How does a binder hold on to a surface where oily side chains lie right beside charged and polar ones? That was the problem posed by a largely helical site on a STAS/SEC14 domain-containing protein from Pontibacter. Covering a nonpolar group usually pays, whereas taking water away from a charge carries a cost, and this site presented both at close quarters.

The target sequence was: MILYENGFIRLEYDASTDLLYVDGPDVQEYALLRVYEASNIIVGAIGKYNIKRLLIDSSETIVDISHEDYKVVMNQFTRDLMKTSLQKVVRVATSDAARESGVEKYVKQVSQSAKPSLAFQNFTSRAAAIAWLRAE

The starting binder, a nanobody of 115 residues, was: QVQLQESGGGLVQAGGSLRLSCAASGSISDYGFVTWYRQAPGKQREWVATMVSEDRLFYASSVEGRFTLSRDNAKNTVYLQMNSLKPEDTAVYYCNLNQDLEHYWGQGTQVTVSS

In silico complex, binder last:
């Protein structure tokens, strides 16, 4: 079921698995407000539908933002998610190691700080990510 | 249900200042976005400014440096301080709250800037 869609973000929900699929929106410095708007839409959908599991597929996402602003955006998003019913979040990353080098360390820090309310993991395989989300 | 009420509009000379208020009947959540729009007669509604959080404020290029967002959490109110006003700022100003996939609108407040 499509919960929300525009030219920037698409939210698809599978109620049978209680799993929200999001195509990760581009994260670009010149369009920072759109990034916050996308984050607000995701958080709003989780709150409205009491969603427990989130997959963000960032495998095709363009990331063109300063390291510092990326941390600020992701910290705000994580804090907002921790206020919802959400239990598990997974990000599907690109296999491009240069693009992922800073993100991996940040994901580890967020995973530790979000416990016990929110489990966070990063995968390069969508199938592995889905399997982890469905695991008890 | 959140209800919004704008206030603070009026008539002012060019170069003057006004402060608009957007008061909410319910709590504005930490992840709720407050946006100001304006609409002049015969024109489409125009984005003015968005408060994502107290630290994350965004402005249209036409108002940046002249308009400032702030909030008073105790009063459940967001403010738009408008300085160095120009005749082209004349419009009805609307407040919007976006949270939980819902949009809440105020009725608008008229701002008129005389030359």
């Amino acid at each position: 079921m499509i919960l929300y869609e525009n030219g920037f973000i698409r939210l698809e929900y599978d109620a049978s698995t209680d799993l929200l699929y999001v195509d990760g929106p581009d994260v670009q410095e010149y369009a920072l407000l759109r990034v916050y708007e996308a984050s607000n839409i995701i958080v709003g959908a989780i709150g409205k539908y009491n969603i427990k599991r989130l997959l963000i597929d960032s495998s095709e996402t363009i990331v063109d933002i300063s390291h510092e602003d990326y941390k600020v955006v992701m910290n705000q998003f994580t804090r907002d998610l921790m206020k919802t019913s959400l239990q598990k979040v997974v990000r599907v990353a690109t296999s491009d190691a240069a693009r992922e080098s800073g993100v991996e360390k940040y994901v580890k820090q967020v995973s530790q700080s979000a416990k016990p309310s929110l489990a966070f993991q990063n995968f390069t395989s969508r199938a592995a990510a889905i399997a982890w989300l469905r695991a008890e | 249900q959140v209800q919004l009420q704008e206030s603070g509009g009026g008539l002012v000379q060019a170069g003057g200042s006004l402060r608009l208020s957007c008061a909410a009947s319910g709590s504005i959540s930490d992840y709720g976005f407050v946006t100001w729009y304006r609409q002049a007669p015969g024109k489409q509604r125009e984005w003015v400014a968005t408060m994502v959080s107290e630290d994350r404020l965004f402005y249209a290029s036409s108002v940046e440096g002249r308009f400032t967002l702030s909030r008073d959490n105790a009063k459940n109110t967001v403010y738009l301080q408008m300085n160095s006003l120009k005749p082209e700022d004349t419009a009805v100003y609307y407040c919007n709250l976006n949270q939980d996939l819902e949009h809440y609108w105020g009725q608008g407040t008229q701002v008129t800037v005389s030359s």

Every structure and binding outcome here came from a model, and none was measured. Residues are numbered sequentially along each chain, without an antibody numbering scheme.

In the starting model, the binder's CDR2 loop and framework residue W47 lay against the patch around target L33 and Y36. CDR1 reached from target Y36 across to D80 and K83, and CDR3 sat near target I41 and K48. Each candidate carried one replacement in the binder and was compared with the best design so far, which we will call the reference.

## Candidate 1: R56G

We begin in CDR2, where R56 was replaced by glycine. The arginine had lain against target Y36 and V72 and made a hydrogen bond to Y36. The predicted consequence of R56G was greatly weakened binding. The model could not place this candidate reliably, so there were no new contacts to read. Losing the side chain and loosening the loop may both have contributed.

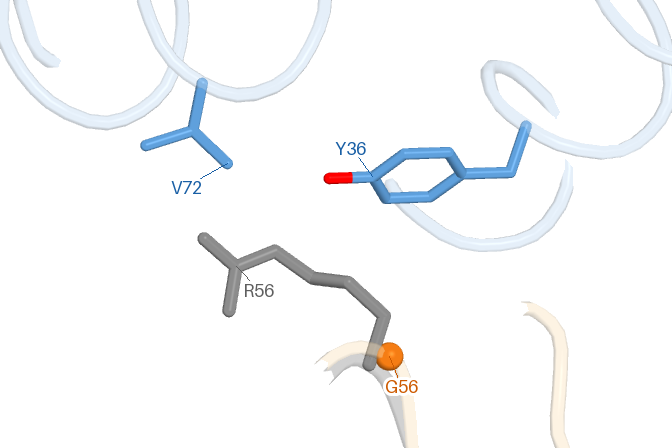
R56G laid onto the earlier design's pose, with the old side chain gray, the new residue orange, and target Y36 and V72 blue. Dashes in these pictures mark polar contacts in a single prediction; the text follows the consensus of the predictions, so the two can differ.

## Candidate 2: V52F

In the same loop, V52, which had touched only target Y36, became phenylalanine. With V52F in place, predicted binding was far stronger than for the reference. The ring reached target L33 and E37 as well as Y36, and probably filled space that valine had left open.

Other contacts shifted too. Binder F33 traded target Y36 for I41, binder L101 reached target L3, and binder D100 gained a backbone hydrogen bond with target K48, while binder D30 lost its contact and salt bridge with target K83. This candidate became the reference, and F52 was carried forward.

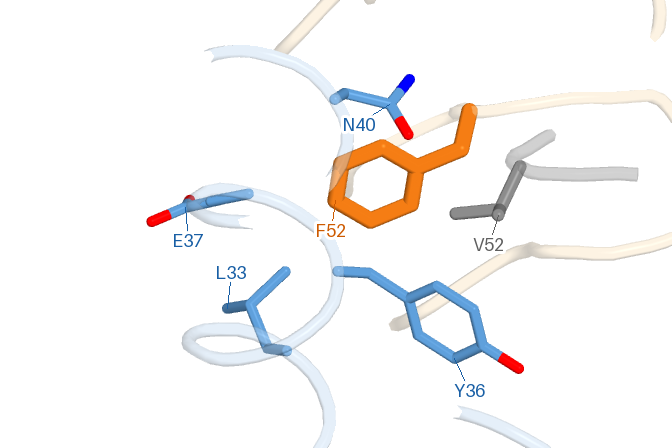
V52F beside target L33, Y36, E37 and N40.

## Candidate 3: R56I

In the new reference, binder R56 rested against target Y36 and Q76 and hydrogen-bonded to N40. Here it became isoleucine. Basically, R56I pushed predicted binding downward. Isoleucine still met Y36 and Q76 but could not supply the hydrogen bond, suggesting that a polar tip was useful here. The backbone bond between binder D100 and target K48 also disappeared and the salt bridge from binder D30 to target K83 returned, among other shifts, so the cause may not have been purely local.

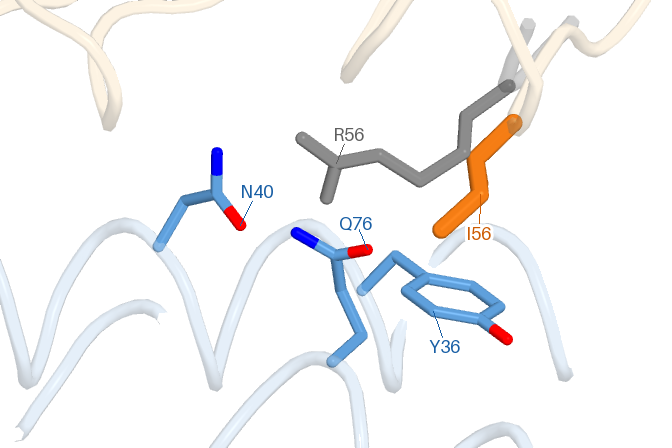
R56I beside target Y36, N40 and Q76.

## Candidate 4: R56K

Lysine came next, keeping the positive charge where arginine had met target Y36, N40 and Q76. The consequence of R56K was much weaker computed binding, and no dependable arrangement of the complex emerged. Charge alone was apparently insufficient. Arginine ends in a flat group that can lie against a ring and donate hydrogen bonds in several directions, which lysine's compact tip may have imitated poorly.

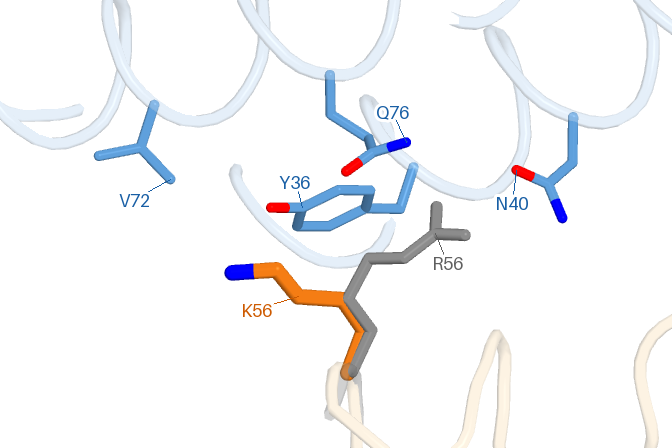
R56K laid onto the earlier design's pose, near target Y36, N40, V72 and Q76.

## Candidate 5: F52S

Binder F52, whose ring spanned target L33, Y36 and E37, was replaced by serine. With F52S in place, modelled binding was far weaker than for the reference, and the binder's position became uncertain. A small polar side chain presumably left the target's leucine and tyrosine uncovered.

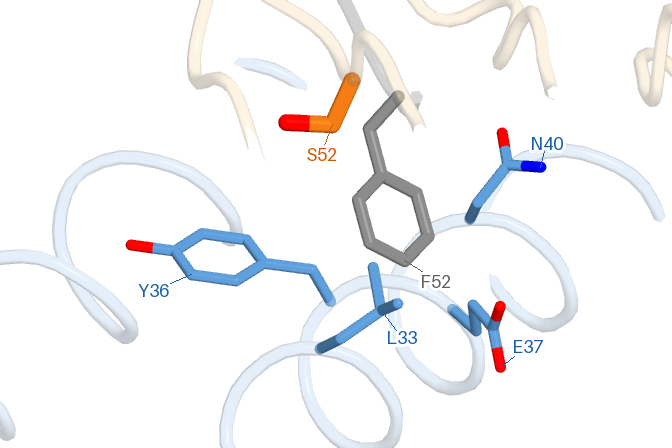
F52S with target L33, Y36, E37 and N40.

## Candidate 6: F52W

The same phenylalanine, seated against target L33, Y36 and E37, then became tryptophan. Basically, F52W pushed predicted binding sharply downward. The model offered no trustworthy placement, so the reason is a guess: the fused rings may have been too bulky for the space along this helix.

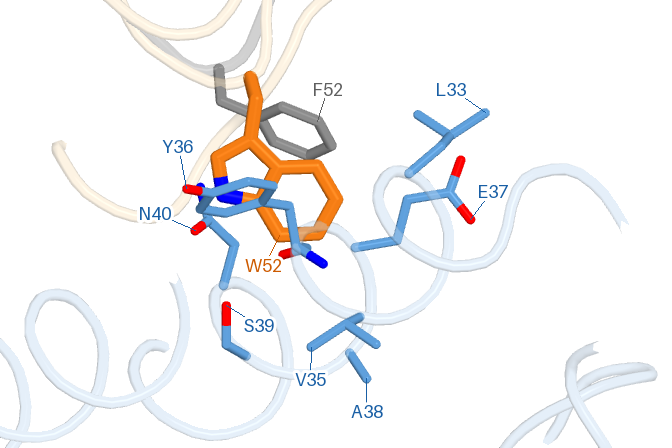
F52W laid onto the earlier design's pose, with target residues including L33, Y36, E37 and N40.

## Candidate 7: D100W

Over in CDR3, D100, which had shared a backbone hydrogen bond with target K48, became tryptophan. The predicted consequence was greatly weakened binding. Tryptophan lay against target G44, G47 and K48, and binder E102 gained a salt bridge to K48, but the backbone bond was gone. Those added contacts do not explain so large a drop. Perhaps aspartate supported the loop's shape, or its charge suited the nearby lysine.

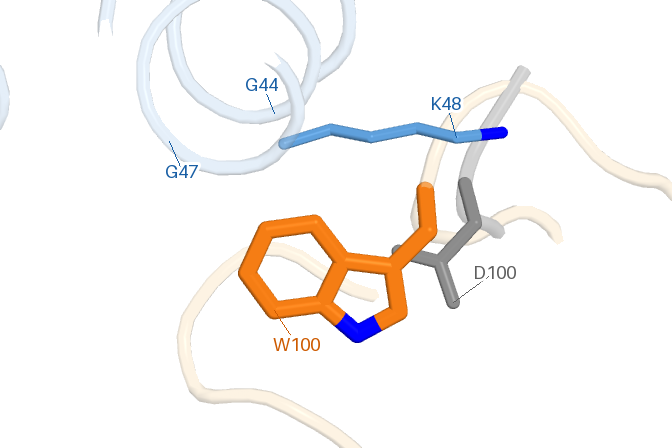
D100W beside target G44, G47 and K48.

## Candidate 8: L101R

Next door, binder L101 was replaced by arginine. The leucine had nestled among target L3, Y4, A45 and Y49. With L101R in place, binding was expected to be far weaker than for the reference, and the model settled on no convincing complex. These neighbours formed a largely nonpolar patch, which probably offered little compensation for burying a charge.

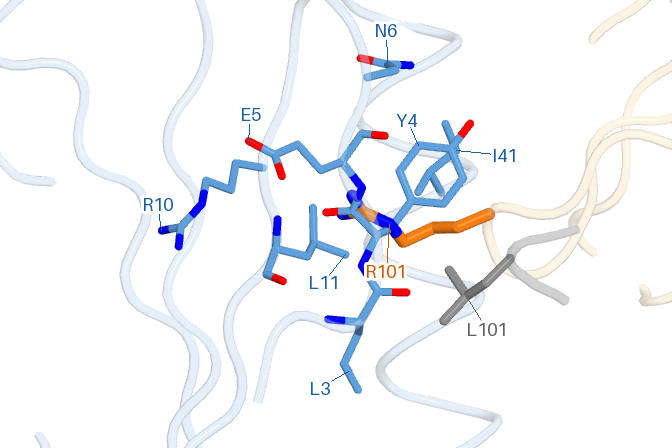
L101R laid onto the earlier design's pose, with target residues including L3, Y4 and I41.

## Candidate 9: F52Y

Back in CDR2, tyrosine replaced F52, adding a hydroxyl to the ring that touched target L33, Y36 and E37. Basically, F52Y sent computed binding steeply downward. The binder's placement was too doubtful to yield contacts. A hydroxyl needs room and is costly to strip of water, and either could have mattered here.

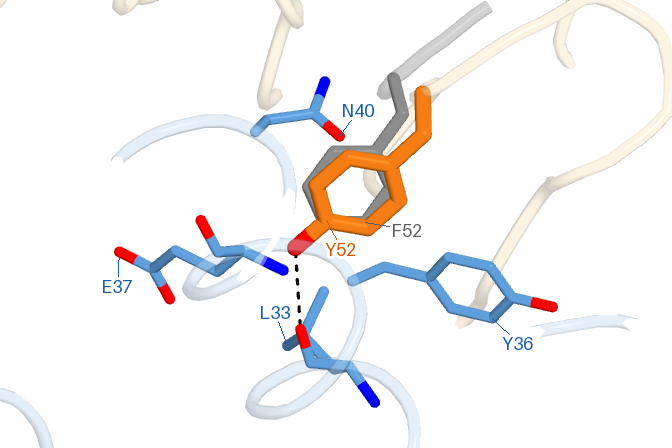
F52Y with target L33, Y36, E37 and N40.

## Candidate 10: L101A

Binder L101, in contact with target L3, Y4, A45 and Y49, now became alanine. The consequence of L101A was much weaker predicted binding, with no reliable picture of the complex. Alanine kept the position nonpolar, so the likely lesson was that this patch also required a side chain long enough to reach into it.

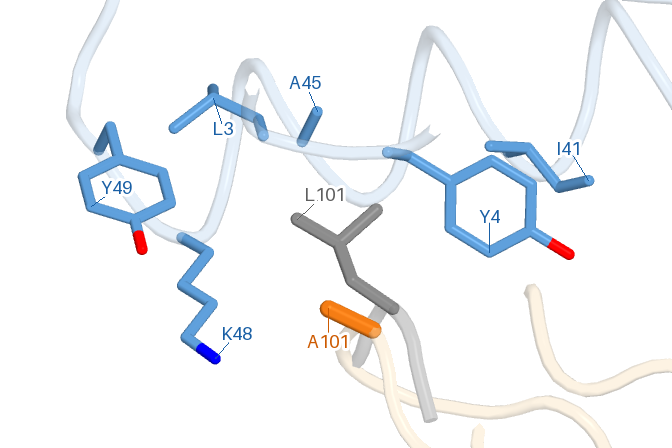
L101A laid onto the earlier design's pose, near target L3, Y4, I41, A45, K48 and Y49.

## Candidate 11: N98F

Earlier in CDR3, N98, which had hydrogen-bonded to target Y4, was replaced by phenylalanine. With N98F in place, predicted binding was stronger than for the reference. The ring gave up the hydrogen bond and settled against target Y4 and I41. Covering those side chains was probably worth more than a polar bond that water could also provide. This candidate became the reference, carrying both V52F and N98F.

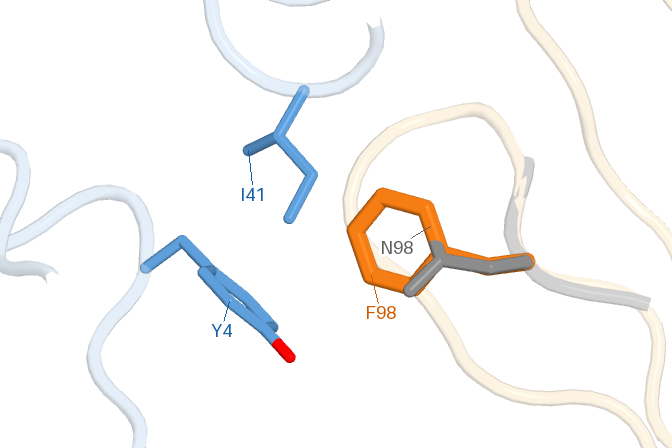
N98F beside target Y4 and I41.

## Candidate 12: H103E

Binder H103, also in CDR3, made a hydrogen bond to target Y4 in this reference, and it was replaced by glutamate. Basically, H103E left predicted binding about where it was. Glutamate found no lasting contact with the target, which suggested that the histidine's bond had contributed little. The replacement was not carried forward.

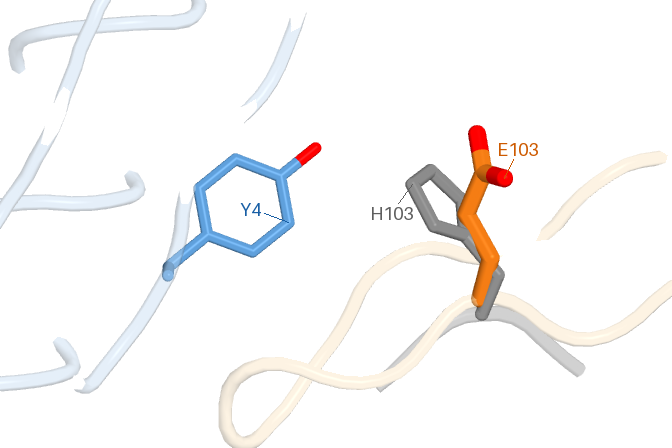
H103E with target Y4.

## Candidate 13: R56Q

Glutamine then replaced binder R56, which by now touched target Y36 and Q76 without the hydrogen bond to N40. The modelled consequence of R56Q was roughly preserved binding. Glutamine held on to Y36 but not Q76, and binder Y31 lost a backbone hydrogen bond with target N40.

A positive charge thus seemed dispensable, at least in this background. Glutamine shares a flat, polar end with arginine, which glycine, isoleucine and lysine lack, although those were tried on earlier references. The reference kept R56.

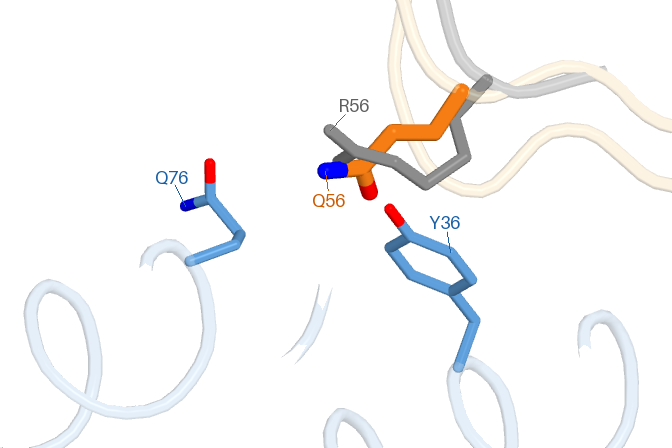
R56Q beside target Y36 and Q76.

## Candidate 14: F52Y

Tyrosine was tried again at binder position 52, now with F98 present and with F52 touching target L33, Y36, E37 and N40. With F52Y in place, computed binding was far weaker than for the reference.

This time we could read the contacts. Tyrosine kept all those neighbours and added a hydrogen bond to target E37 and a backbone hydrogen bond with N40, while binder T50 lost touch with target L33. The contacts alone hardly explain the drop. Possibly the new bonds did not repay the cost of dehydrating the hydroxyl and the glutamate.

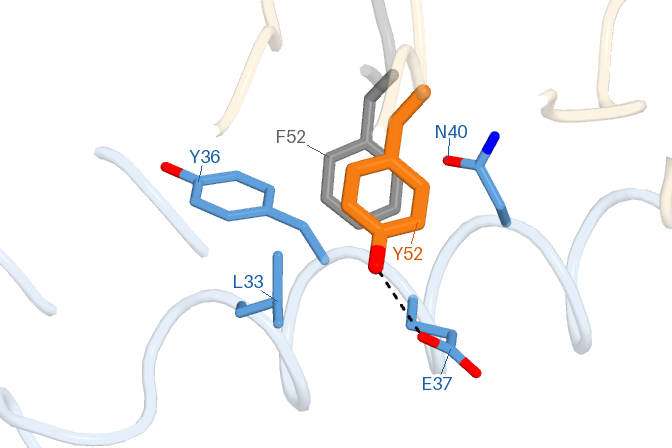
F52Y among target L33, Y36, E37 and N40.

## Candidate 15: F98Y

The same exchange was made at binder F98, whose ring lay against target Y4 and I41. Basically, F98Y pushed predicted binding far downward. Tyrosine touched the same residues, and again binder T50 lost target L33. So small a change in contacts leaves the result largely unexplained, though the hydroxyl may have been partly buried without a partner.

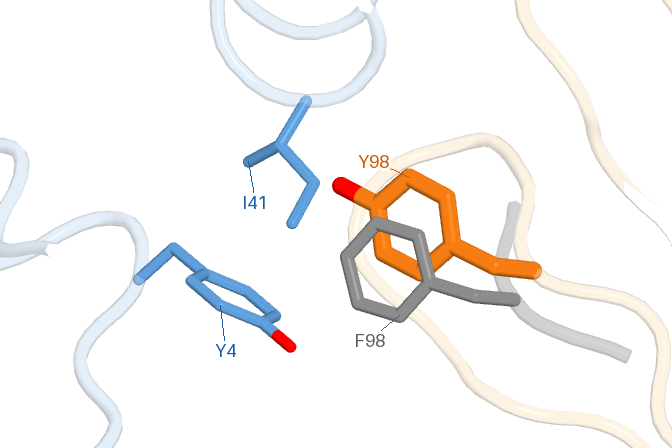
F98Y beside target Y4 and I41.

## Candidate 16: L101N

Binder L101, which in this reference touched target L3 and A45, became asparagine, similar in size but polar. The predicted consequence was weakened binding. Asparagine only grazed target L3, Y4, I41, A45, K48 and Y49. Taken with arginine and alanine, this suggested that the position needed both bulk and an oily surface.

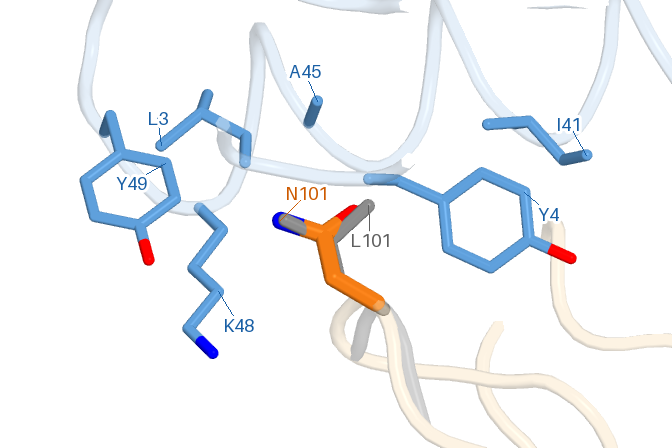
L101N among target L3, Y4, I41, A45, K48 and Y49.

## Candidate 17: F52L

Leucine replaced binder F52, whose ring had met target L33, Y36, E37 and N40. With F52L in place, modelled binding was about the same as for the reference. Leucine kept all but N40, and binder Y31 gained a hydrogen bond to target D80. An aromatic ring therefore seemed optional, provided the side chain was nonpolar and reached farther than valine. The reference kept F52.

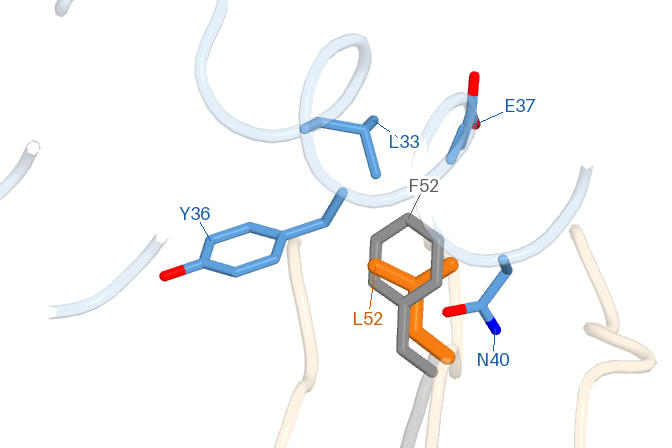
F52L beside target L33, Y36, E37 and N40.

## What the predictions favored

The best design overall was candidate 11, which combined V52F and N98F. It was predicted to bind far more strongly than the starting nanobody, and its interface was modelled with confidence.

Its sequence was: QVQLQESGGGLVQAGGSLRLSCAASGSISDYGFVTWYRQAPGKQREWVATMFSEDRLFYASSVEGRFTLSRDNAKNTVYLQMNSLKPEDTAVYYCNLFQDLEHYWGQGTQVTVSS

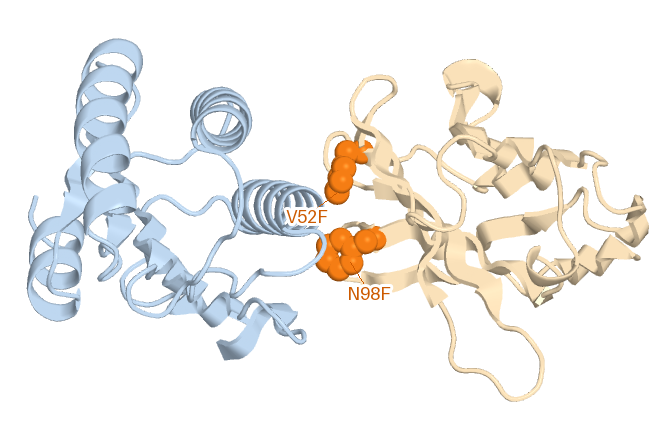
The whole final complex, with the target pale blue, the binder pale orange, and the side chains that differ from the start as orange spheres.

So what did this target want? The predictions favored well-fitted nonpolar side chains at three binder positions: phenylalanine or leucine at 52, against target L33, Y36 and E37; phenylalanine at 98, against target Y4 and I41; and leucine at 101, against target L3 and A45. Binder Y31, F33, W47, T50 and F58 also lined the interface, but were never varied.

Among the binder's polar positions, the predictions favored arginine or glutamine at 56, beside target Y36, and aspartate over tryptophan at 100, beside target K48, while 103 accepted histidine or glutamate. They argued against tyrosine at 52 or 98, small side chains or tryptophan at 52, and a short, polar or charged residue at 101. In these models, covering the target's oily patches with side chains of suitable size counted for more than adding hydrogen bonds.